A tyrosine on a helix of the ribosomal silencing factor RsfS, from Bacillota, marks the site at issue here. Around it lie tryptophans, phenylalanines and aliphatic side chains, along with several charged residues. The binder is a nanobody that meets this surface with its three variable loops, CDR1 to CDR3.

Target: MALSPKEIVDIAHQAADDKKAKDITVLDISHISIICDYFLICTGGSRTQVQSVAEHIEEKLEEAGVKPLRKEGFREGTWILLDYGDVVVHVFQEMERDFYNLERLWGDAQVVEISAKA

Starting nanobody: EVQLVESGGGLVQPGGSLRLSCAASGFTLRHFFVAWFRQAPGKEREFVAESPSDGGAKYGASVVGRFTMSRDDSKNTVYLQMNSLRAEDTAVYYCAAGFFPVKFGASYYWGQGTLVTVSS

Predicted complex (target, then binder):
Amino acid sequence: MALSPKEIVDIAHQAADDKKAKDITVLDISHISIICDYFLICTGGSRTQVQSVAEHIEEKLEEAGVKPLRKEGFREGTWILLDYGDVVVHVFQEMERDFYNLERLWGDAQVVEISAKA
Amino acid sequence: EVQLVESGGGLVQPGGSLRLSCAASGFTLRHFFVAWFRQAPGKEREFVAESPSDGGAKYGASVVGRFTMSRDDSKNTVYLQMNSLRAEDTAVYYCAAGFFPVKFGASYYWGQGTLVTVSS
Repeated sequence: MALSPKEIVDIAHQAADDKKAKDITVLDISHISIICDYFLICTGGSRTQVQSVAEHIEEKLEEAGVKPLRKEGFREGTWILLDYGDVVVHVFQEMERDFYNLERLWGDAQVVEISAKA
Repeated sequence: EVQLVESGGGLVQPGGSLRLSCAASGFTLRHFFVAWFRQAPGKEREFVAESPSDGGAKYGASVVGRFTMSRDDSKNTVYLQMNSLRAEDTAVYYCAAGFFPVKFGASYYWGQGTLVTVSS
């Protein structure tokens, strides 16, 4: 069963929220990049929380039949990247998020609001 | 055609300055991480600088305080301002552009390099 990019984002967003990730932001970059459709960006307060958020996202997506193409940065836990092709998940500690500033780099993207109260 | 082209290298005296340029054609640098590397004869390629955006930059320990990286997305170009040059800065300087930063081991587009020689 194949999930759409939006369904992957929705699952990842809920999983991040379950683990109390902060500042969960979804960027729609489908109109400006041919590489992927969405970034999900969120913050954990510690290495342990960043790792827990990423593990939970991966776990929930695997339950839905989706595995990442690559996973980077897990051991260090300052920026974990989960690459699902059309969706890339970024779990940061705050200082690393501020330095790399993906929102500024992709400032021409559309911010997508994900509502828990459909 | 996708290219990165470095320029601005040359011969300069110790204590002097040079400004290197890295111009992209065939793609837009706006969303890419750009890094500078250098390689002296007989040595391994050394990280010099990386800028994820038009703001802050990360520098190698051997150049911090002397080199400044900047970018001009309107010209699709990244610059490396090199001040207080020393003989050990002699190397071929390369720019590289990738969708992810250097720390994740990604390498996508490389320039051919520009030679900087620091000599009396």

Every statement about binding rests on the scoring of predicted structures, so structures and outcomes alike are computed rather than measured. Numbering runs sequentially along each chain, not by an antibody scheme.

At the start, binder F33, P52 and P101 surround that tyrosine, target Y100, while binder F99, F100 and F104 cover neighboring, largely nonpolar surface. Each variant mutates the best design so far, and its mutations are kept only if computed binding goes up.

## Variant 1

Problem: What does adding a hydroxyl in CDR1, F33->Y, do?

Solution: Computed binding goes down. The phenylalanine rests against target Y100, L102 and L105, and the variant cannot be placed reliably. A hydroxyl may be too polar or bulky for that nook.

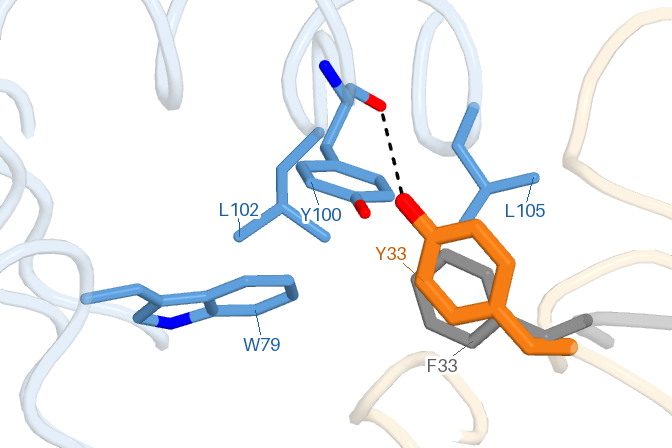
F33->Y beside target Y100, L102 and L105, with the old side chain gray, the new one orange and target residues blue. Here and below, any dashes link polar atoms that lie close in one sampled model; the text goes by what most predictions agree on, which may be fewer bonds.

## Variant 2

Problem: How do two conservative mutations, D54->E + F104->Y, fare together?

Solution: They send computed binding down, leaving no trustworthy pose. Originally, D54 in CDR2 forms a salt bridge with target R104, and F104 in CDR3 lies against target E72, W79 and L81. Either mutation could be responsible.

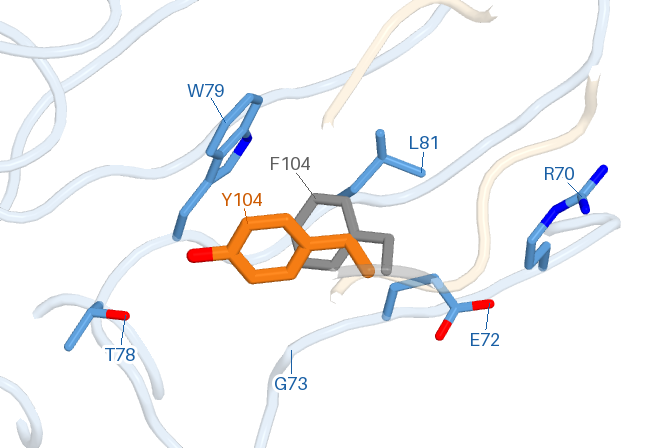
F104->Y with target E72, W79 and L81.

## Variant 3

Problem: What follows from making CDR2 more hydrophobic with G56->A + K58->L?

Solution: Computed binding drops. Beforehand, binder G56 grazes target F99 and K58 leans on it. The new arrangement is uncertain, so the contacts offer no explanation.

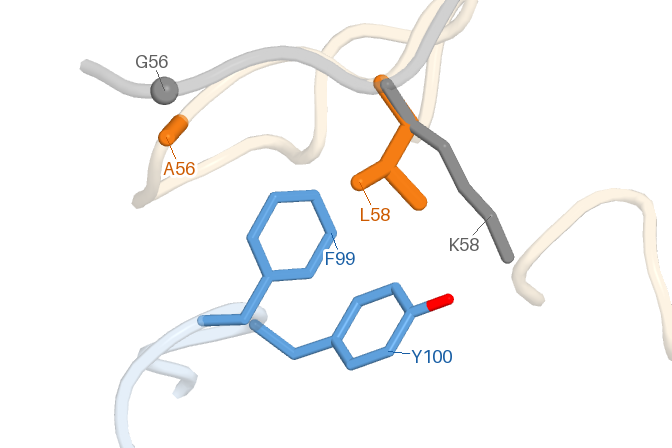
G56->A + K58->L, overlaid on the earlier pose, near target F99 and Y100.

## Variant 4

Problem: Does shrinking a CDR3 side chain, F99->V, matter?

Solution: Computed binding holds about level. Valine keeps target I35 but loses F39 and W106, while binder R30 gains a salt bridge to target D108, which may compensate. The phenylalanine stays.

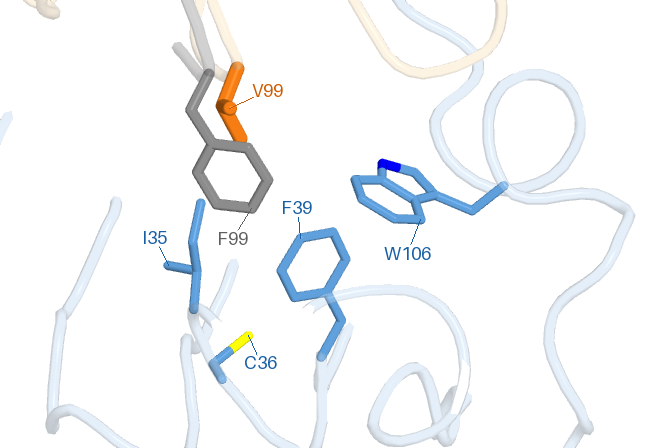
Binder F99->V with target I35, F39 and W106.

## Variant 5

Problem: And removing a CDR3 side chain altogether, F104->G?

Solution: Computed binding goes down sharply, and no dependable complex emerges. Glycine has nothing to lay against target E72, W79 and L81, and may also loosen the loop.

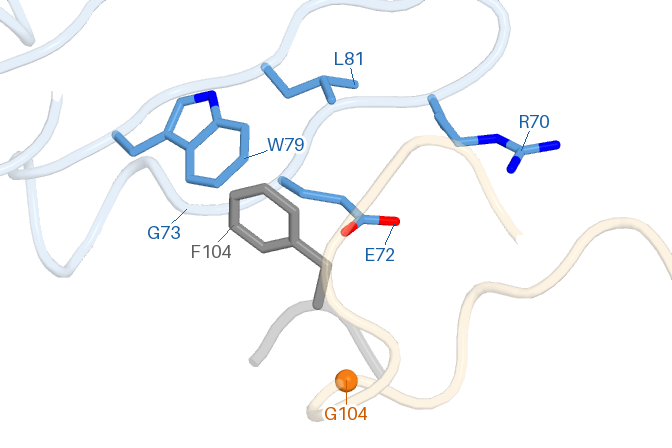
F104->G beside target E72, W79 and L81.

## Variant 6

Problem: What comes of R30->W + D54->E, spanning CDR1 and CDR2?

Solution: Down goes computed binding, with the pose unresolved. Binder R30's hydrogen bond to the target L105 backbone and D54's salt bridge to target R104 are both at stake. D54->E has now appeared in two losses, but never alone, so it is only a suspect.

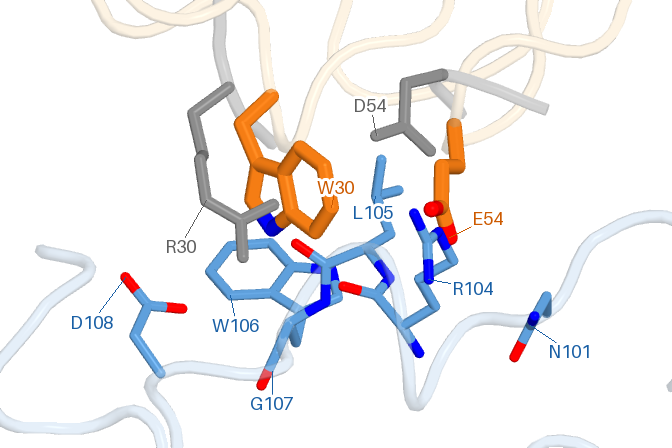
R30->W + D54->E, overlaid on the earlier pose, near target R104, L105 and D108.

## Variant 7

Problem: How does the nanobody take two methionines, S53->M + Y108->M?

Solution: Computed binding hardly moves, and neither is kept. In CDR2, M53 settles against target N101 and R104, where serine only brushes R104 and L105. In CDR3, M108 gives up a faint contact with target R70. Added packing need not bring a predicted gain.

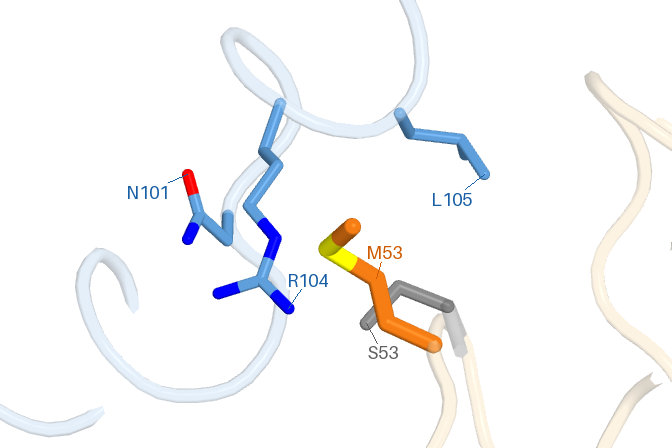
S53->M with target N101, R104 and L105.

## Variant 8

Problem: What happens when P52->L replaces the proline in CDR2?

Solution: Computed binding is essentially unchanged, so proline remains. Leucine holds target F99 but lets go of Y100. Polar contacts rearrange, perhaps offsetting this: binder R30 trades the target L105 backbone for D108, while binder H31 and S53 gain backbone hydrogen bonds with target W106 and Y100, respectively.

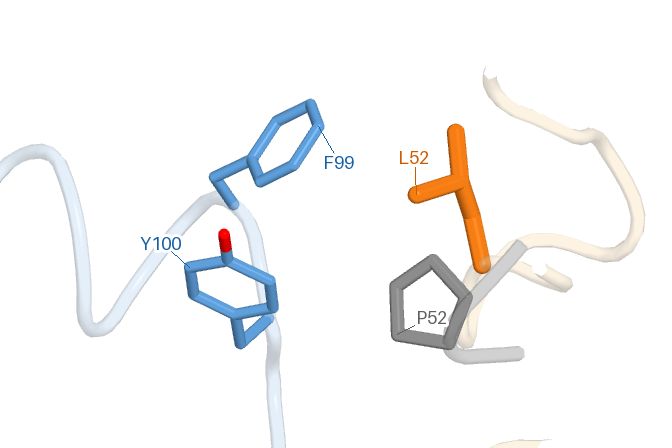
P52->L beside target F99 and Y100.

## Variant 9

Problem: What about the proline in CDR3, with P101->M?

Solution: This time computed binding goes down. Proline sits against target W79 and Y100, and the methionine variant has no convincing pose. The compact ring may both fit there and hold the loop in shape.

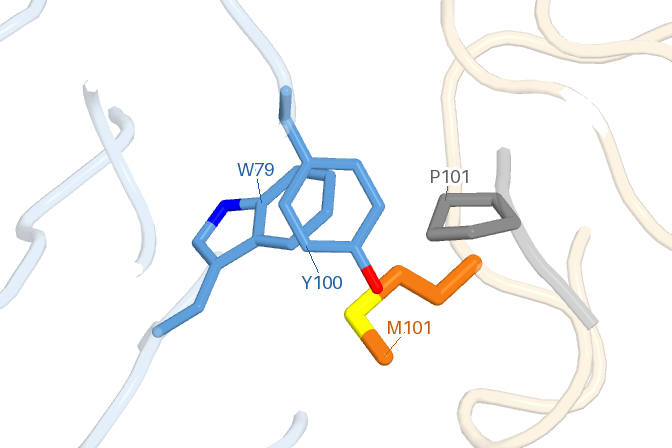
P101->M with target W79 and Y100.

## Variant 10

Problem: Where does a polar pair in CDR2, G56->N + K58->R, lead?

Solution: Computed binding goes up, making this the best design so far. Unlike glycine, N56 rests on target F99 and hydrogen-bonds to its backbone. R58 retains lysine's contact with that residue, adding a salt bridge to target E96 and a hydrogen bond to Y100. Binder E50 also bonds to Y100. Since alanine and leucine fare worse here, polar partners seem to suit this helix, though neither mutation can claim the credit alone.

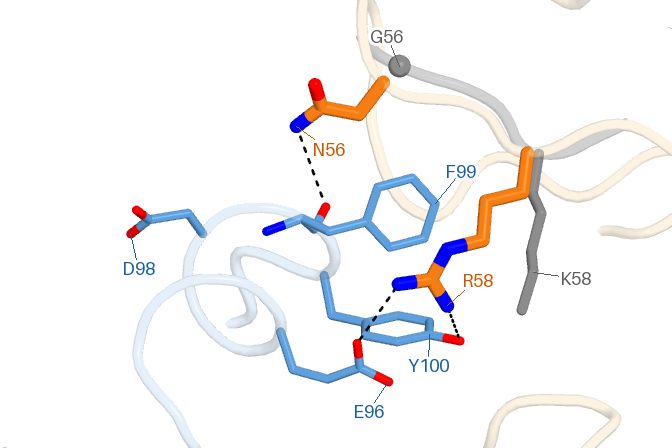
G56->N + K58->R with target E96, F99 and Y100.

## Variant 11

Problem: What does a hydroxyl do in CDR3, as F99->Y?

Solution: Computed binding rises, and the mutation is carried forward. Both rings touch target I35 and W106, and binder F100 loses contact with target V88, so the contacts leave the gain unexplained.

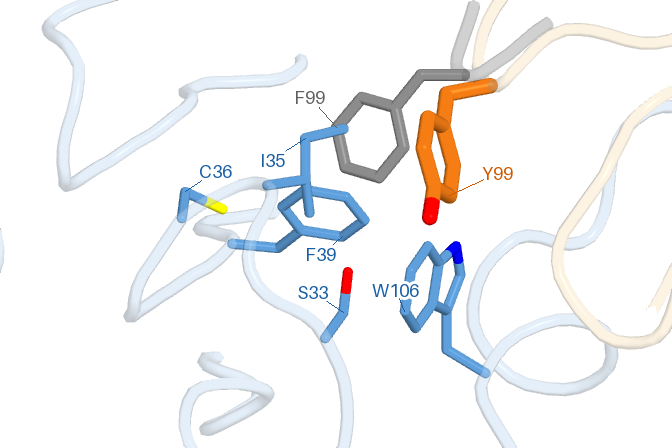
Binder F99->Y near target S33, I35 and W106.

## Variant 12

Problem: Does N56->H in CDR2 change anything?

Solution: Computed binding stays about where it is. Histidine lies against target F99 as asparagine does, suggesting that either serves. Asparagine is retained.

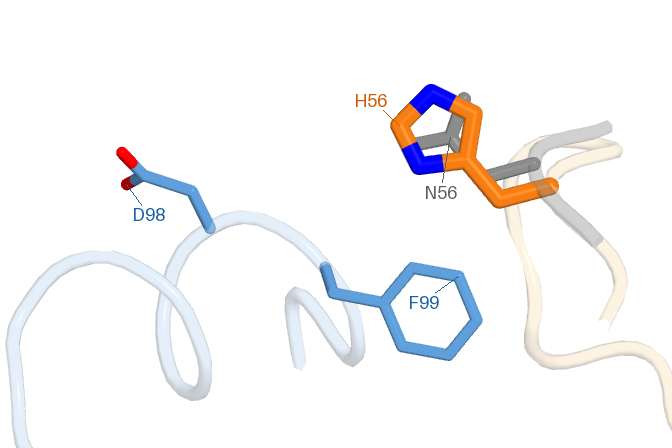
N56->H beside target D98 and F99.

## Variant 13

Problem: How does a positive charge in CDR3, F104->R, play out?

Solution: Computed binding falls steeply, and the nanobody has no credible placement. Arginine could in principle pair with target E72, but its charge probably suits W79 and L81 much less than a phenyl ring does.

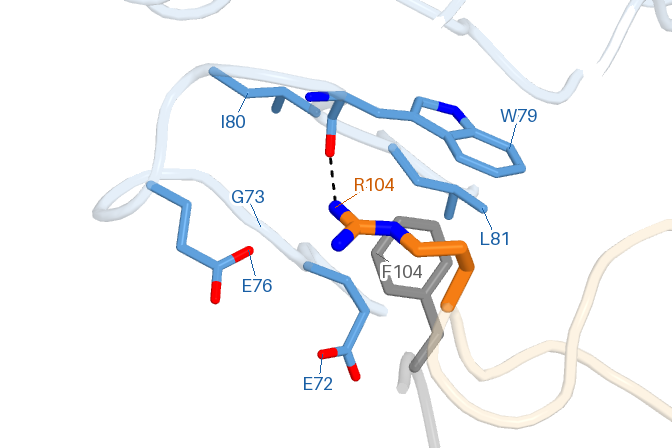
Binder F104->R with target E72, E76, W79 and L81.

## Variant 14

Problem: What if that position is small and nonpolar, F104->V?

Solution: Computed binding goes down. Valine reaches target E72 but neither W79 nor L81, and binder D54 loses its salt bridge to target R104. New packing by binder H31, E50 and F100 does not make up the difference. Reach appears to matter as well as hydrophobicity.

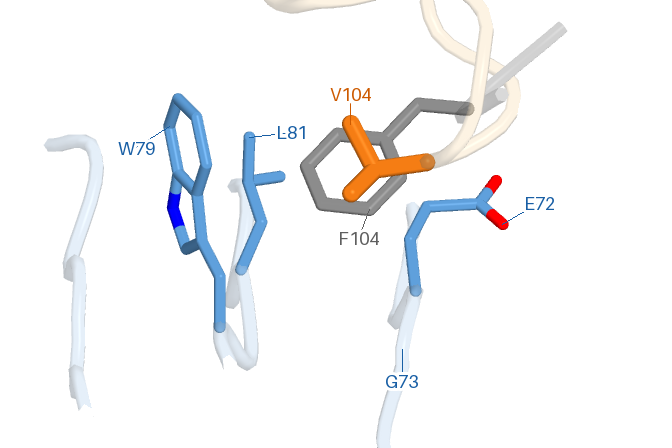
F104->V near target E72, W79 and L81.

## Variant 15

Problem: What is the effect of a flexible chain in CDR3, Y99->M?

Solution: It takes computed binding down. Methionine still meets target I35 and W106, and binder E50 gains packing against target Y100, so the contacts do not show why. Tyrosine's flat ring may simply fit better.

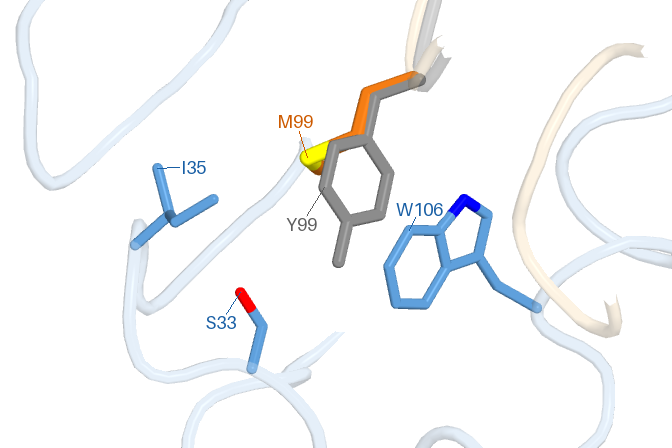
Y99->M with target S33, I35 and W106.

## Variant 16

Problem: How does a smaller, branched residue do in CDR1, with F33->I?

Solution: Computed binding goes up, and this becomes the best design so far. Isoleucine touches only target Y100, whereas phenylalanine also reaches W79, L102 and L105. Meanwhile binder R30 gains a salt bridge to target D108, and binder E50 and F100 settle against target Y100 and W79, respectively. Less bulk may let the neighbors seat better, consistent with the loss for the larger tyrosine.

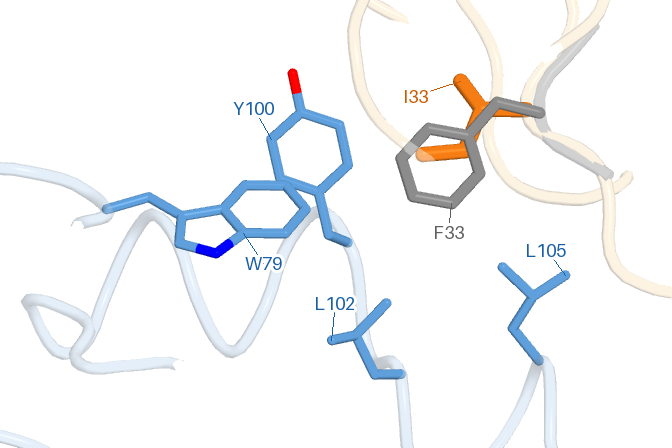
F33->I beside target W79, Y100, L102 and L105.

## Variant 17

Problem: And a smaller, branched residue in CDR2, with R58->T?

Solution: Computed binding goes far down, so arginine stays. Threonine loses the salt bridge to target E96 and only skims F99, while binder E50 loses its hydrogen bond and packing with target Y100. Arginine's length and charge probably support this whole cluster.

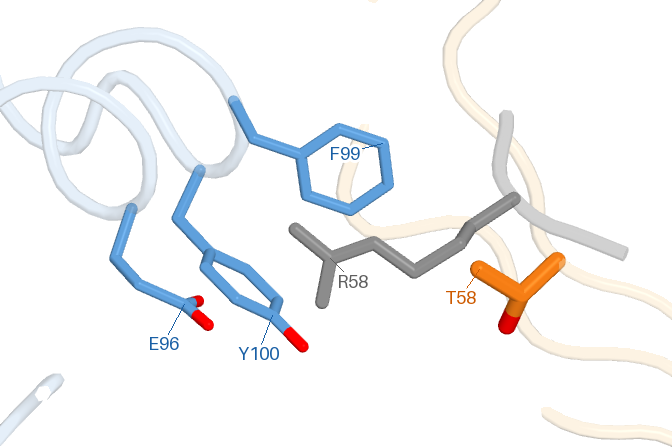
R58->T with target E96, F99 and Y100.

## What the target wants

The best design overall is variant 16, carrying F33->I + G56->N + K58->R + F99->Y. Its computed binding is far above that of the start, though its interface is predicted with only moderate confidence.

Final nanobody: EVQLVESGGGLVQPGGSLRLSCAASGFTLRHFIVAWFRQAPGKEREFVAESPSDGNARYGASVVGRFTMSRDDSKNTVYLQMNSLRAEDTAVYYCAAGYFPVKFGASYYWGQGTLVTVSS

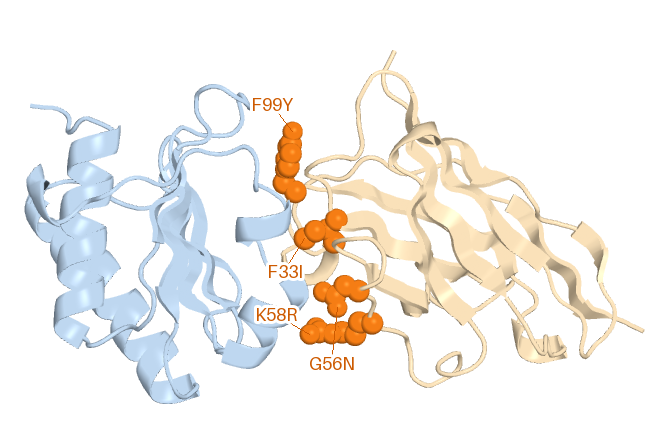
The final complex, with the target pale blue, the binder pale orange and side chains that differ from the start as orange spheres.

In CDR3, the predictions favor aromatic cover for the target's nonpolar surface. The clearest case is phenylalanine at binder position 104, over target W79 and L81. Tyrosine does best of the residues tried at binder 99, against target I35 and W106. Binder F100 covers target F39, W79, L81 and H90, and binder K103 pairs with target E76 and E96, although neither is tested by mutation.

Around target Y100, the predictions favor compact binder residues: isoleucine at 33 and proline at 101. Beside target E96 and F99, they favor a long, positive arginine at 58, accompanied by asparagine or histidine at 56. Binder positions 52, 53 and 108 tolerate the mutations tried.

What the predictions disfavor in the binder is a small or positively charged residue at 104, a short neutral one at 58, tyrosine at 33, and methionine at 99 or 101.